Editing a helical minibinder against a Micrococcales polyketide cyclase/dehydrase

Target sequence, a polyketide cyclase/dehydrase from Micrococcales or possibly one domain of it: MTGGGHSAEDADRPAVPRVVRRRVVEAGVDDVWALVGNLREHERLIPLTKIAAPDRTVRAGDRVVAVSARFVVDRMSVLAVRETQRGARWAELEKTGPLLAGRAHVAVRPCGPRSTLVVWAEDVTFAPLAGSVAGRLADAVQDIVLTAMCDLALARLARLV

Starting binder sequence, 63 residues: VLRKIIDLLKKIFEKTFKRYKKNKKNGGDPTKIAIDFFFLYILVQLFAIVEDEDDEEKKRKKQ

Computed backbone of the complex, before any changes:
């Protein structure tokens, strides 16, 4: 039962992602989702990054390749896209390497006719060091950098809408 | 200047990645090379953040 099975899918959700950033933007949820829900448009939010993705509202199964600084490649697949009857929307992505592994999601929720809460979450491991003590330390450093990057992306979003 | 720095980082990154792949293919422990790889990756990300903030501040001041 797609679209109606909220409790079972919520119960399968893992614990809180290590990086979660939130921002209320002054635009209606449909206008905000036109940017956040179109992964090609994320290249306007993330500095020094080009994104190969369908230039439309995201769908489950979409493949996404982000290239930062012309050489840092980050591959992703869209696992799920959901919308509630109240207009909240979210997309969950899996990072498939070669450098980053883990999950990310973006969500929007209406707070008013021209007010939308945006959530950007990352739970990401640096794959070449996974499973080591150095990897746990690297992930802690990466979480700090991701926090700054997510906040920067949300600030850019707020200026574009 | 920005492009020259990015091109230099790209060359170092690609050399390190080739060493990582060769070391792993030969059955070596890739950890030390992967740590170098992580530092380069983080440096690129930090550089992007700092350059973006500087550019946005300059644009606001000119308006």
């Amino acid at each position: 039962m797609t679209g109606g099975g909220h409790s079972a899918e919520d119960a399968d959700r893992p614990a809180v992602p290590r990086v979660v950033r939130r921002r209320v933007v002054e635009a209606g949820v449909d206008d905000v989702w036109a940017l956040v829900g179109n992964l090609r448009e994320h290249e306007r939010l993330i500095p020094l990054t080009k994104i190969a993705a369908p230039d439309r509202t995201v769908r489950a199964g979409d493949r996404v390749v982000a290239v930062s600084a012309r050489f840092v490649v980050d591959r992703m697949s869209v696992l799920a896209v959901r919308e509630t009857q109240r207009g909240a929307r979210w997309a969950e992505l899996e990072k498939t390497g070669p450098l980053l592994a883990g999950r990310a999601h973006v969500a929007v929720r209406p707070c008013g006719p021209r007010s939308t809460l945006v959530v950007w979450a990352e739970d990401v491991t640096f794959a070449p060091l996974a499973g080591s003590v150095a990897g746990r330390l690297a992930d802690a450093v990466q979480d700090i950098v991701l926090t700054a990057m997510c906040d920067l992306a949300l600030a850019r979003l707020a200026r574009l809408v | 200047v920005l492009r020259k720095i990015i091109d230099l980082l790209k060359k170092i990154f690609e050399k390190t990645f080739k060493r990582y792949k060769k070391n792993k293919k030969n059955g070596g422990d890739p950890t030390k090379i992967a740590i170098d790889f992580f530092f380069l990756y983080i440096l690129v990300q930090l550089f992007a953040i700092v350059e973006d903030e500087d550019d946005e501040e300059k644009k606001r001041k000119k308006q």

The site was largely hydrophobic. The target's helices supplied A134, A138, V141, Q142, V145, A148, M149 and L152, with the positively charged R156 and R159 at one end. Its strands contributed residues including S68, F71, V72, L100 and F126, and its loops added P47, L48, A69, L99, P128 and L129. The binder laid its second helix along this surface, while its first helix made fewer contacts. All structures and reported effects on binding came from computation, and none from experiment. Each round was compared with the working design, the best one up to that point.

Round 1 tried I6L/F38Q/E56H. Binder I6 had rested on target A69, F38 had lain among target F126, L129, A138, V141 and Q142, and E56 had formed a salt bridge with target R159. The modelled interface was essentially unchanged, and the edits were not kept. L6 had no stable partner, Q38 retained only F126 and A138, and H56 grazed R159. Elsewhere the first helix lost contacts, while binder L40, V44 and Q45 gained them with target F71, A69 and Q142, respectively. Those gains may have offset the losses.

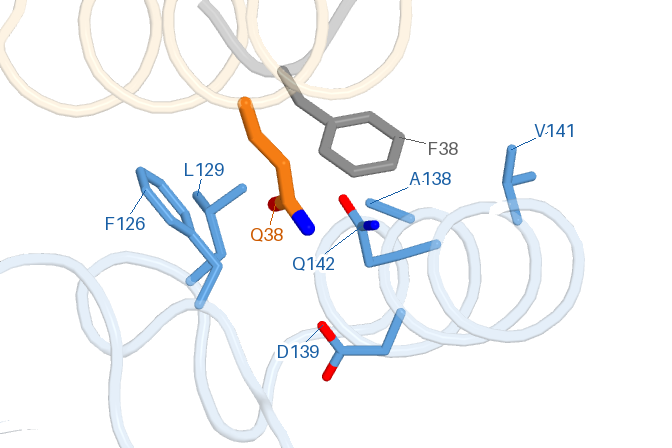
F38Q beside target F126, L129, A138, V141 and Q142, with the old side chain gray, the new one orange and target residues blue. Only one of the repeated predictions is pictured each time, with dashes for its possible hydrogen bonds; the text counts only contacts that most of the models share.

Round 2 tried Y41F/A48M. Binder Y41 had sat against target V72, L99, L100 and F126, and A48 against target P47 and L48. The modelled interface improved, and both edits entered the working design. F41 kept the tyrosine's partners, while M48 extended its reach to target S68 and M149. Binder Q45 also gained a hydrogen bond to target Q142, and binder F47 and I49 picked up target L48 and L152. Removing a hydroxyl from nonpolar surroundings and filling space with a flexible methionine could both have helped, but their shares were not separated.

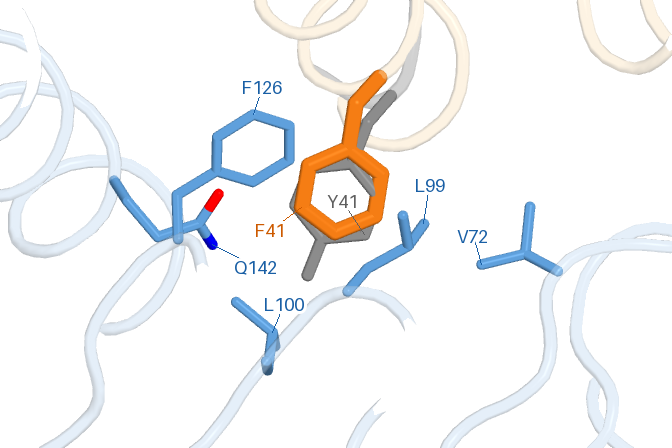
Y41F with target V72, L99, L100, F126 and Q142.

Round 3 tested R3Q/I6M in the first helix. Binder R3 had been near the like charge of target R70, and I6 had only brushed target A69, R70 and F71. The modelled interface held level, so the working design stayed as it was. Q3 made no lasting contact, and M6 settled on A69. Easing a repulsion and adding a nonpolar contact apparently counted for little at this edge of the site.

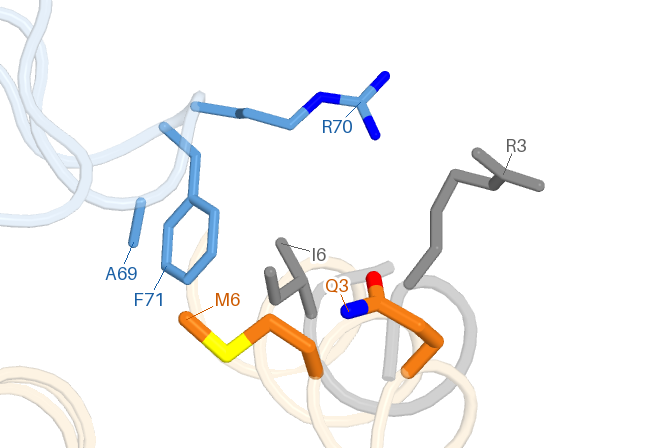
I6M and R3Q near target A69, R70 and F71.

Round 4 made the single edit I42V. The isoleucine had leaned on target V141, Q142 and V145. No real change followed in the modelled interface, and I42 was retained. Valine, shorter by a carbon, only skimmed the same residues, which suggested that close packing here was not essential.

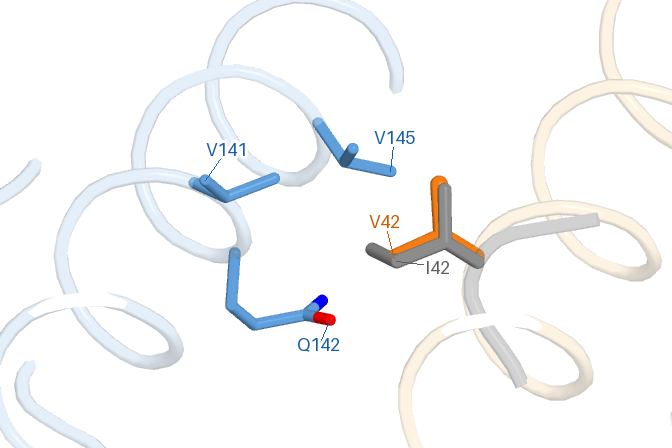
I42V opposite target V141, Q142 and V145.

Round 5 paired F13W/D52K. Binder F13 had touched target F71, V72 and L99, while D52 had lain against target P47 and L152 and formed a salt bridge with R156. The modelled interface came out about the same, and neither edit was adopted. W13 kept the same partners. K52 still met P47 and L152 and lay along R156, but placed a positive charge near both R156 and R159. Either the salt bridge mattered less than its chemistry suggested, or the larger ring at binder position 13 compensated.

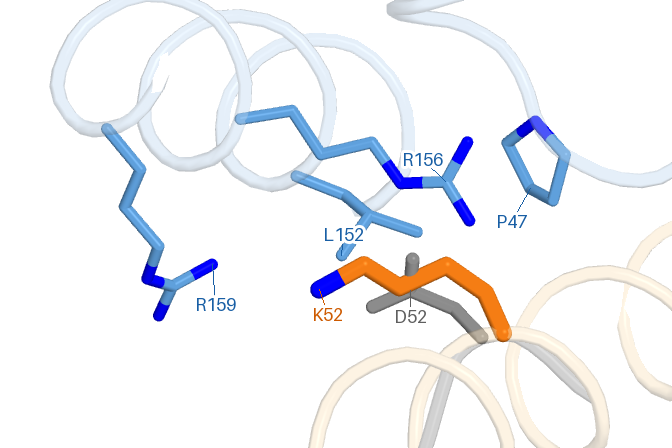
D52K among target P47, L152, R156 and R159.

Round 6 tried F41I/I42Q. Binder F41 had occupied the patch formed by target V72, L99, L100 and F126, with I42 next door on target V141, Q142 and V145. The modelled interface deteriorated sharply, and the pair was discarded. The binder could no longer be placed reliably, so there were no new contacts to read. Losing the aromatic ring, putting an amide beside the target's valines, or both could have been responsible.

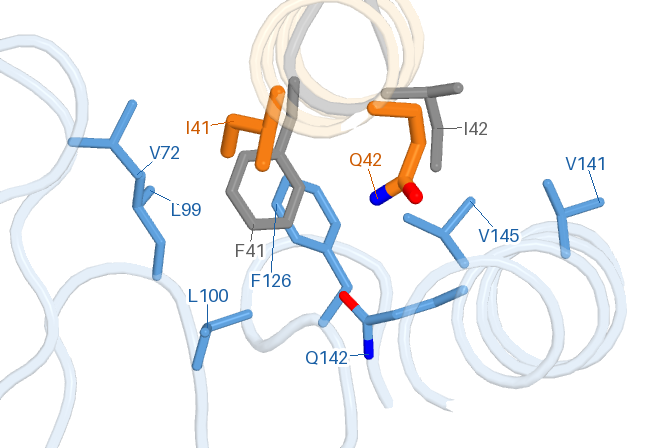
F41I and I42Q with target V72, L99, L100, F126, V141, Q142 and V145.

Round 7 tested F47Y, at a binder residue that had touched target L48. This improved the modelled interface, and Y47 was carried forward. The tyrosine stayed on L48 and showed no new hydrogen bond. Binder V44 gained target V72, while binder K10 and F37 lost target F71 and P128. A small shift in seating was possible, but the contacts did not clearly explain the gain.

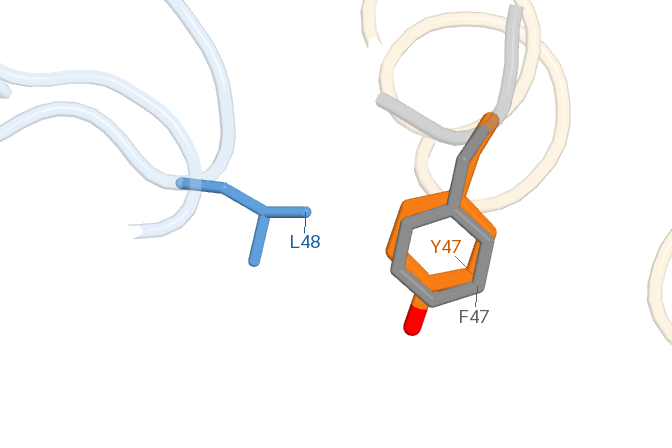
Binder F47Y next to target L48.

Round 8 combined F41Q/Q45E. Binder F41 had contacted target V72, L99, L100, F126 and by now Q142, and Q45 had hydrogen-bonded to Q142 while resting on target V145. A large deterioration of the modelled interface followed, and the working design was left alone. Q41 kept V72 and F126 and made its own hydrogen bond to Q142, but lost both leucines. E45 gave up its hydrogen bond and lay against target V145 and M149. An amide was probably a poor substitute for the ring, and a carboxylate on nonpolar surface may have added to the cost.

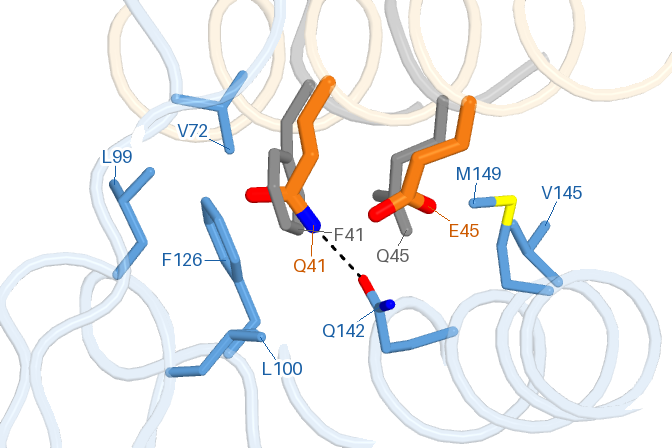
F41Q and Q45E with target V72, L99, L100, F126, Q142, V145 and M149.

Round 9 tried I35S/F41V/I49Y. Binder I35 had touched target L129 and A134, F41 had held its patch around target L99 and F126, and I49 had met target A148, M149 and L152. The modelled interface deteriorated severely, and none of the edits was kept. No dependable binding arrangement emerged. Two hydrophobic side chains had shrunk and another had become much bulkier, so blame could not be assigned, though the ring at binder position 41 was again among the losses.

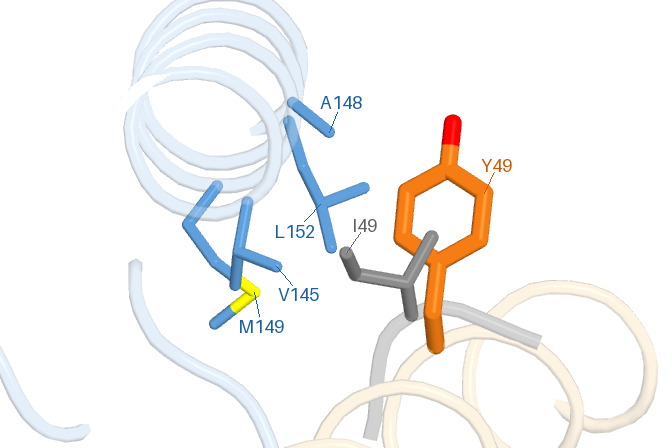
I49Y facing target V145, A148, M149 and L152.

Round 10 tested I35V/F38V/D52E. Binder I35 had rested on target L129 and A134, F38 on target F126, A138, V141 and Q142, and D52 on target P47 and L152, with its salt bridge to R156. Together the edits made the modelled interface deteriorate greatly, and they were dropped. The binder's position was too uncertain to give contacts. Since glutamine had been tolerated at position 38 in round 1, loss of that ring alone was an incomplete explanation. Short, branched valines on neighbouring turns may have underfilled the surface or weakened the helix, and an effect of E52 could not be excluded.

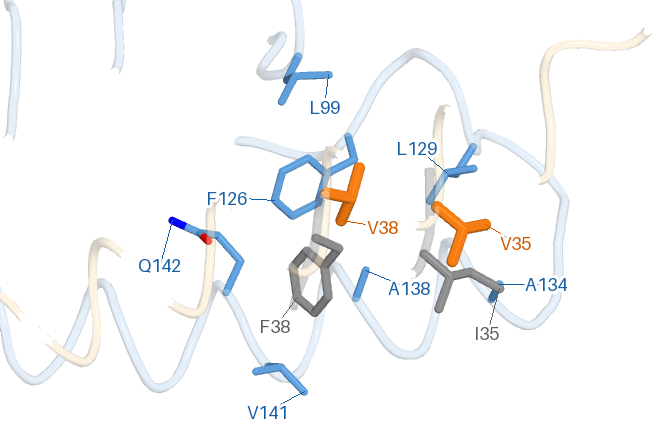
F38V and I35V with target L99, F126, L129, A134, A138, V141 and Q142.

Round 11 made the edit I49N. The isoleucine had nestled against target A148, M149 and L152. The modelled interface deteriorated drastically, so I49 stayed. The prediction no longer settled on a trustworthy placement, and this time a single substitution was responsible. Asparagine is polar and a relatively poor helix former, and it probably could not replace an aliphatic side chain on this nonpolar stretch of target helix.

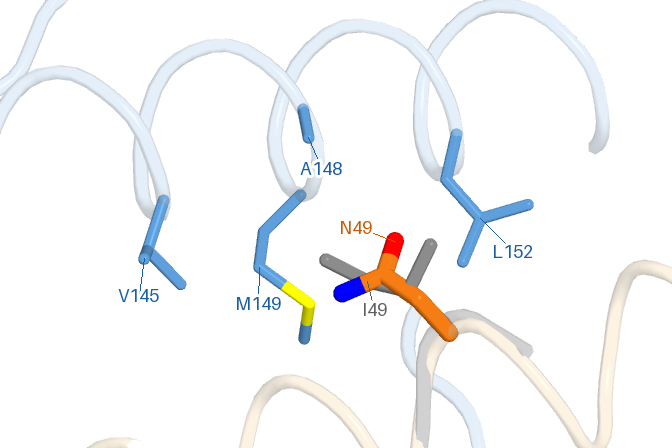
I49N beside target V145, A148, M149 and L152.

Round 12 tried D52M. The aspartate had touched target P47 and L152 and paired with R156. The modelled interface deteriorated, and the edit was set aside. M52 lay against target I46, P47, L152 and R156 without a salt bridge, and binder V44 lost target V72, although the first helix gained contacts. Because lysine had been tolerated here alongside F13W, the lost bridge was not a sufficient explanation. This position may simply have suited a charged, water-compatible side chain better than a nonpolar one.

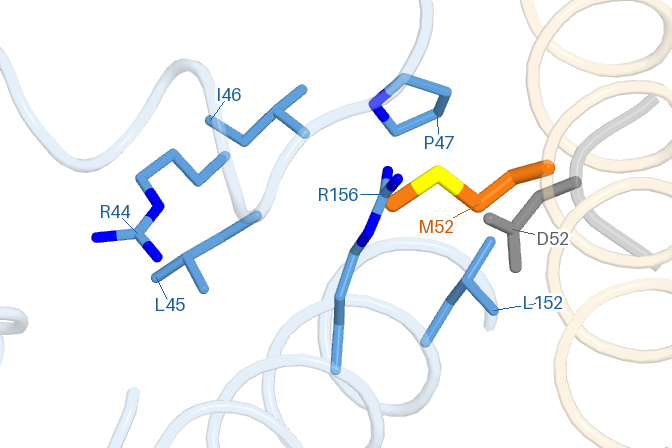
D52M with target R44, L45, I46, P47, L152 and R156.

Round 13 tested E53A, at a second-helix residue that had made no persistent contact with the target. The modelled interface improved, and A53 joined the working design. The alanine did not touch the target either, so contacts offered no explanation. Alanine favors helices, and removing a charge from the acidic stretch after binder position 50 may have steadied the segment carrying D52.

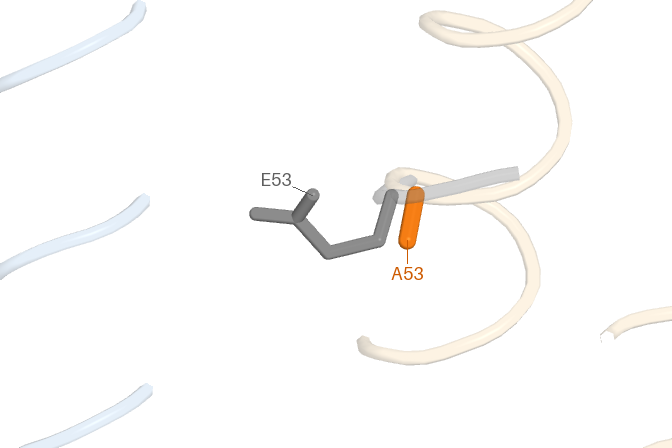
E53A, with no target residue close enough to be drawn.

Round 14 combined V1M/E14K/D29S. Binder V1 and D29 lay in loops and E14 in the first helix, and none had had a regular target partner. An improvement in the modelled interface brought all three into the working design. The new residues also stayed off the target, although binder L40 gained a contact with target F71. The effect was presumably indirect, through the binder's fold or charge, and could not be credited to any one edit.

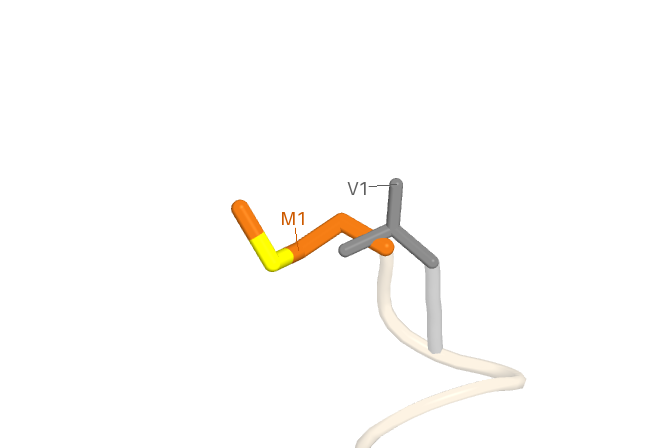
V1M, with no target residue near enough to appear.

Round 15 tried P30K at the start of the second helix, where the proline had had no consistent target contact. The modelled interface was much as before, and P30 remained. Lysine likewise found no partner, suggesting that this position had little bearing on the site.

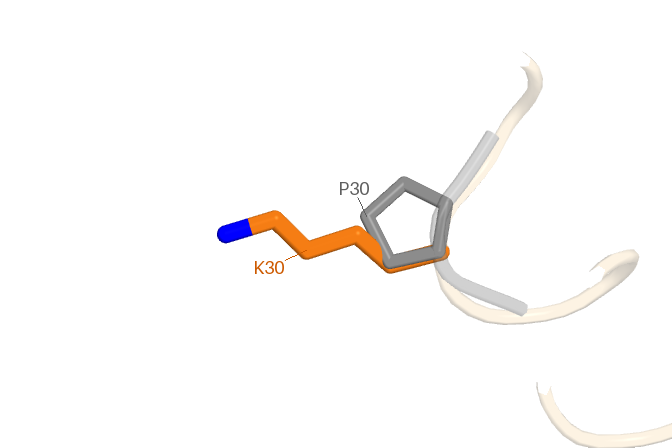
P30K, with no target residue within drawing range.

Round 16 tested M48S. The binder's methionine had spanned target P47, L48, S68 and M149. With serine the modelled interface deteriorated, and M48 was retained. S48 reached only P47, and a new contact between binder I49 and target A148 did not make up the difference. The long nonpolar side chain had probably filled space between the target's loop, strand and helix. This supported a contribution from A48M in round 2, although serine and alanine were not compared directly.

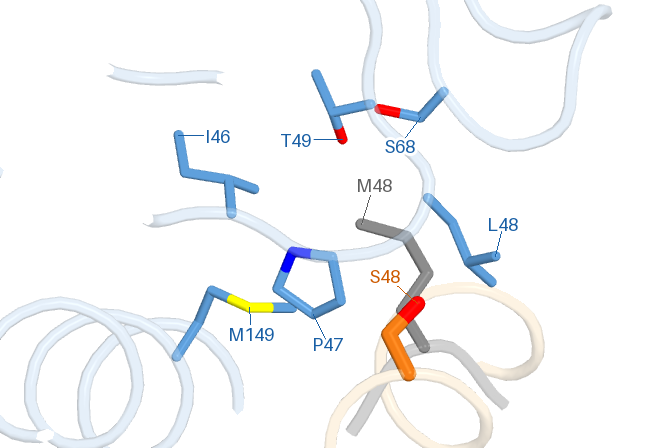
Binder M48S among target I46, P47, L48, T49, S68 and M149.

Round 17 made the edit A34D. The alanine had sat against target P128 and L129. The modelled interface deteriorated markedly, and the edit was not taken up. D34 kept only L129, and contacts shifted along the helix: binder F37 and L40 lost target F71, and F41 lost target Q142, while F37 gained target F126 and F38 gained Q142. A carboxylate against this nonpolar loop would have been costly to strip of water and may have nudged the helix out of position.

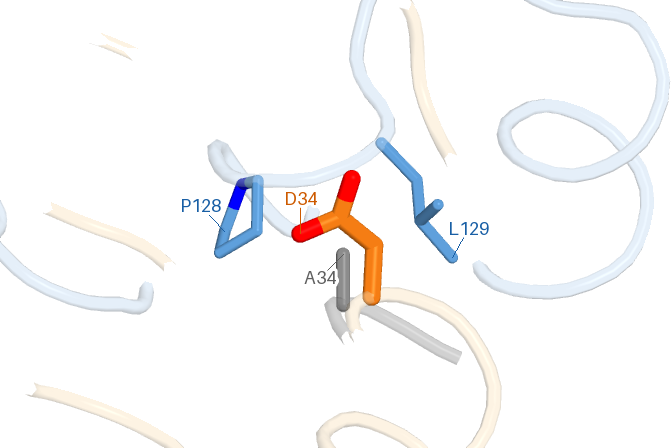
A34D against target P128 and L129.

Round 18 paired I49L/E56Q. Binder I49 had touched target M149 and L152, and E56 had lain against target R159 in a salt bridge. The modelled interface neither improved nor deteriorated appreciably, and the working design stood. L49 met target A148, M149 and L152, while Q56 made only glancing contact with R159. Leucine apparently preserved the aliphatic packing that asparagine could not, and, as in round 1, the outer salt bridge seemed dispensable.

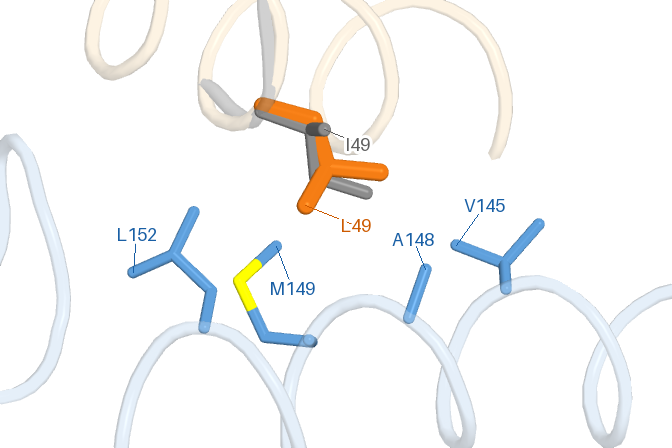
I49L with target V145, A148, M149 and L152.

The best design overall was the working design from round 14, carrying V1M/E14K/D29S/Y41F/F47Y/A48M/E53A. Its modelled interface was confidently predicted and greatly improved over the start.

Final binder sequence: MLRKIIDLLKKIFKKTFKRYKKNKKNGGSPTKIAIDFFFLFILVQLYMIVEDADDEEKKRKKQ

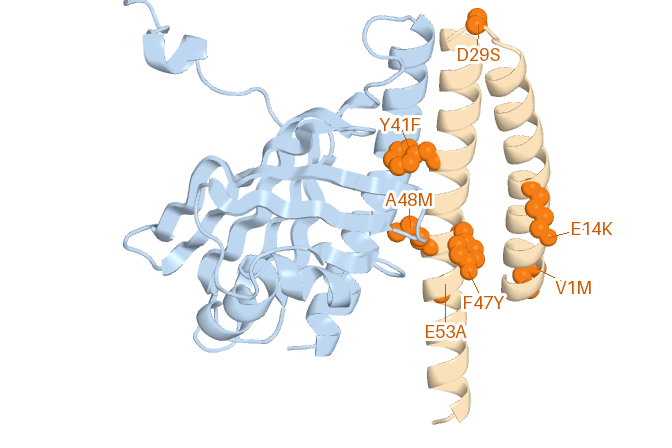
The final complex, with the target pale blue, the binder pale orange and side chains that differ from the start as orange spheres.

Taken together, the predictions favored a continuous, mostly hydrophobic face on the binder's second helix. The clearest preferences were for a small, uncharged residue such as A34 against target P128 and L129, a long nonpolar M48 reaching target P47, L48, S68 and M149, and isoleucine or leucine at binder position 49 against target M149 and L152. They also favored F41 on target V72, L99, L100 and F126. Every nonaromatic replacement there accompanied a large deterioration, though always alongside other edits. At binder position 47, tyrosine was preferred to phenylalanine beside target L48.

Binder I35, F38 and I42 extended the nonpolar face, with some tolerance at 38 and 42. Binder F13, F37, L40 and V44 covered target F71, and Q45 hydrogen-bonded to target Q142. Near the target's arginines, aspartate was favored over methionine at binder position 52, but neither salt bridge appeared indispensable. Some edits away from the target helped for reasons the contacts did not reveal. What the predictions most clearly disfavored was aspartate at binder position 34, serine at 48, asparagine at 49, and combinations that stripped nonpolar bulk from several positions on this face at once.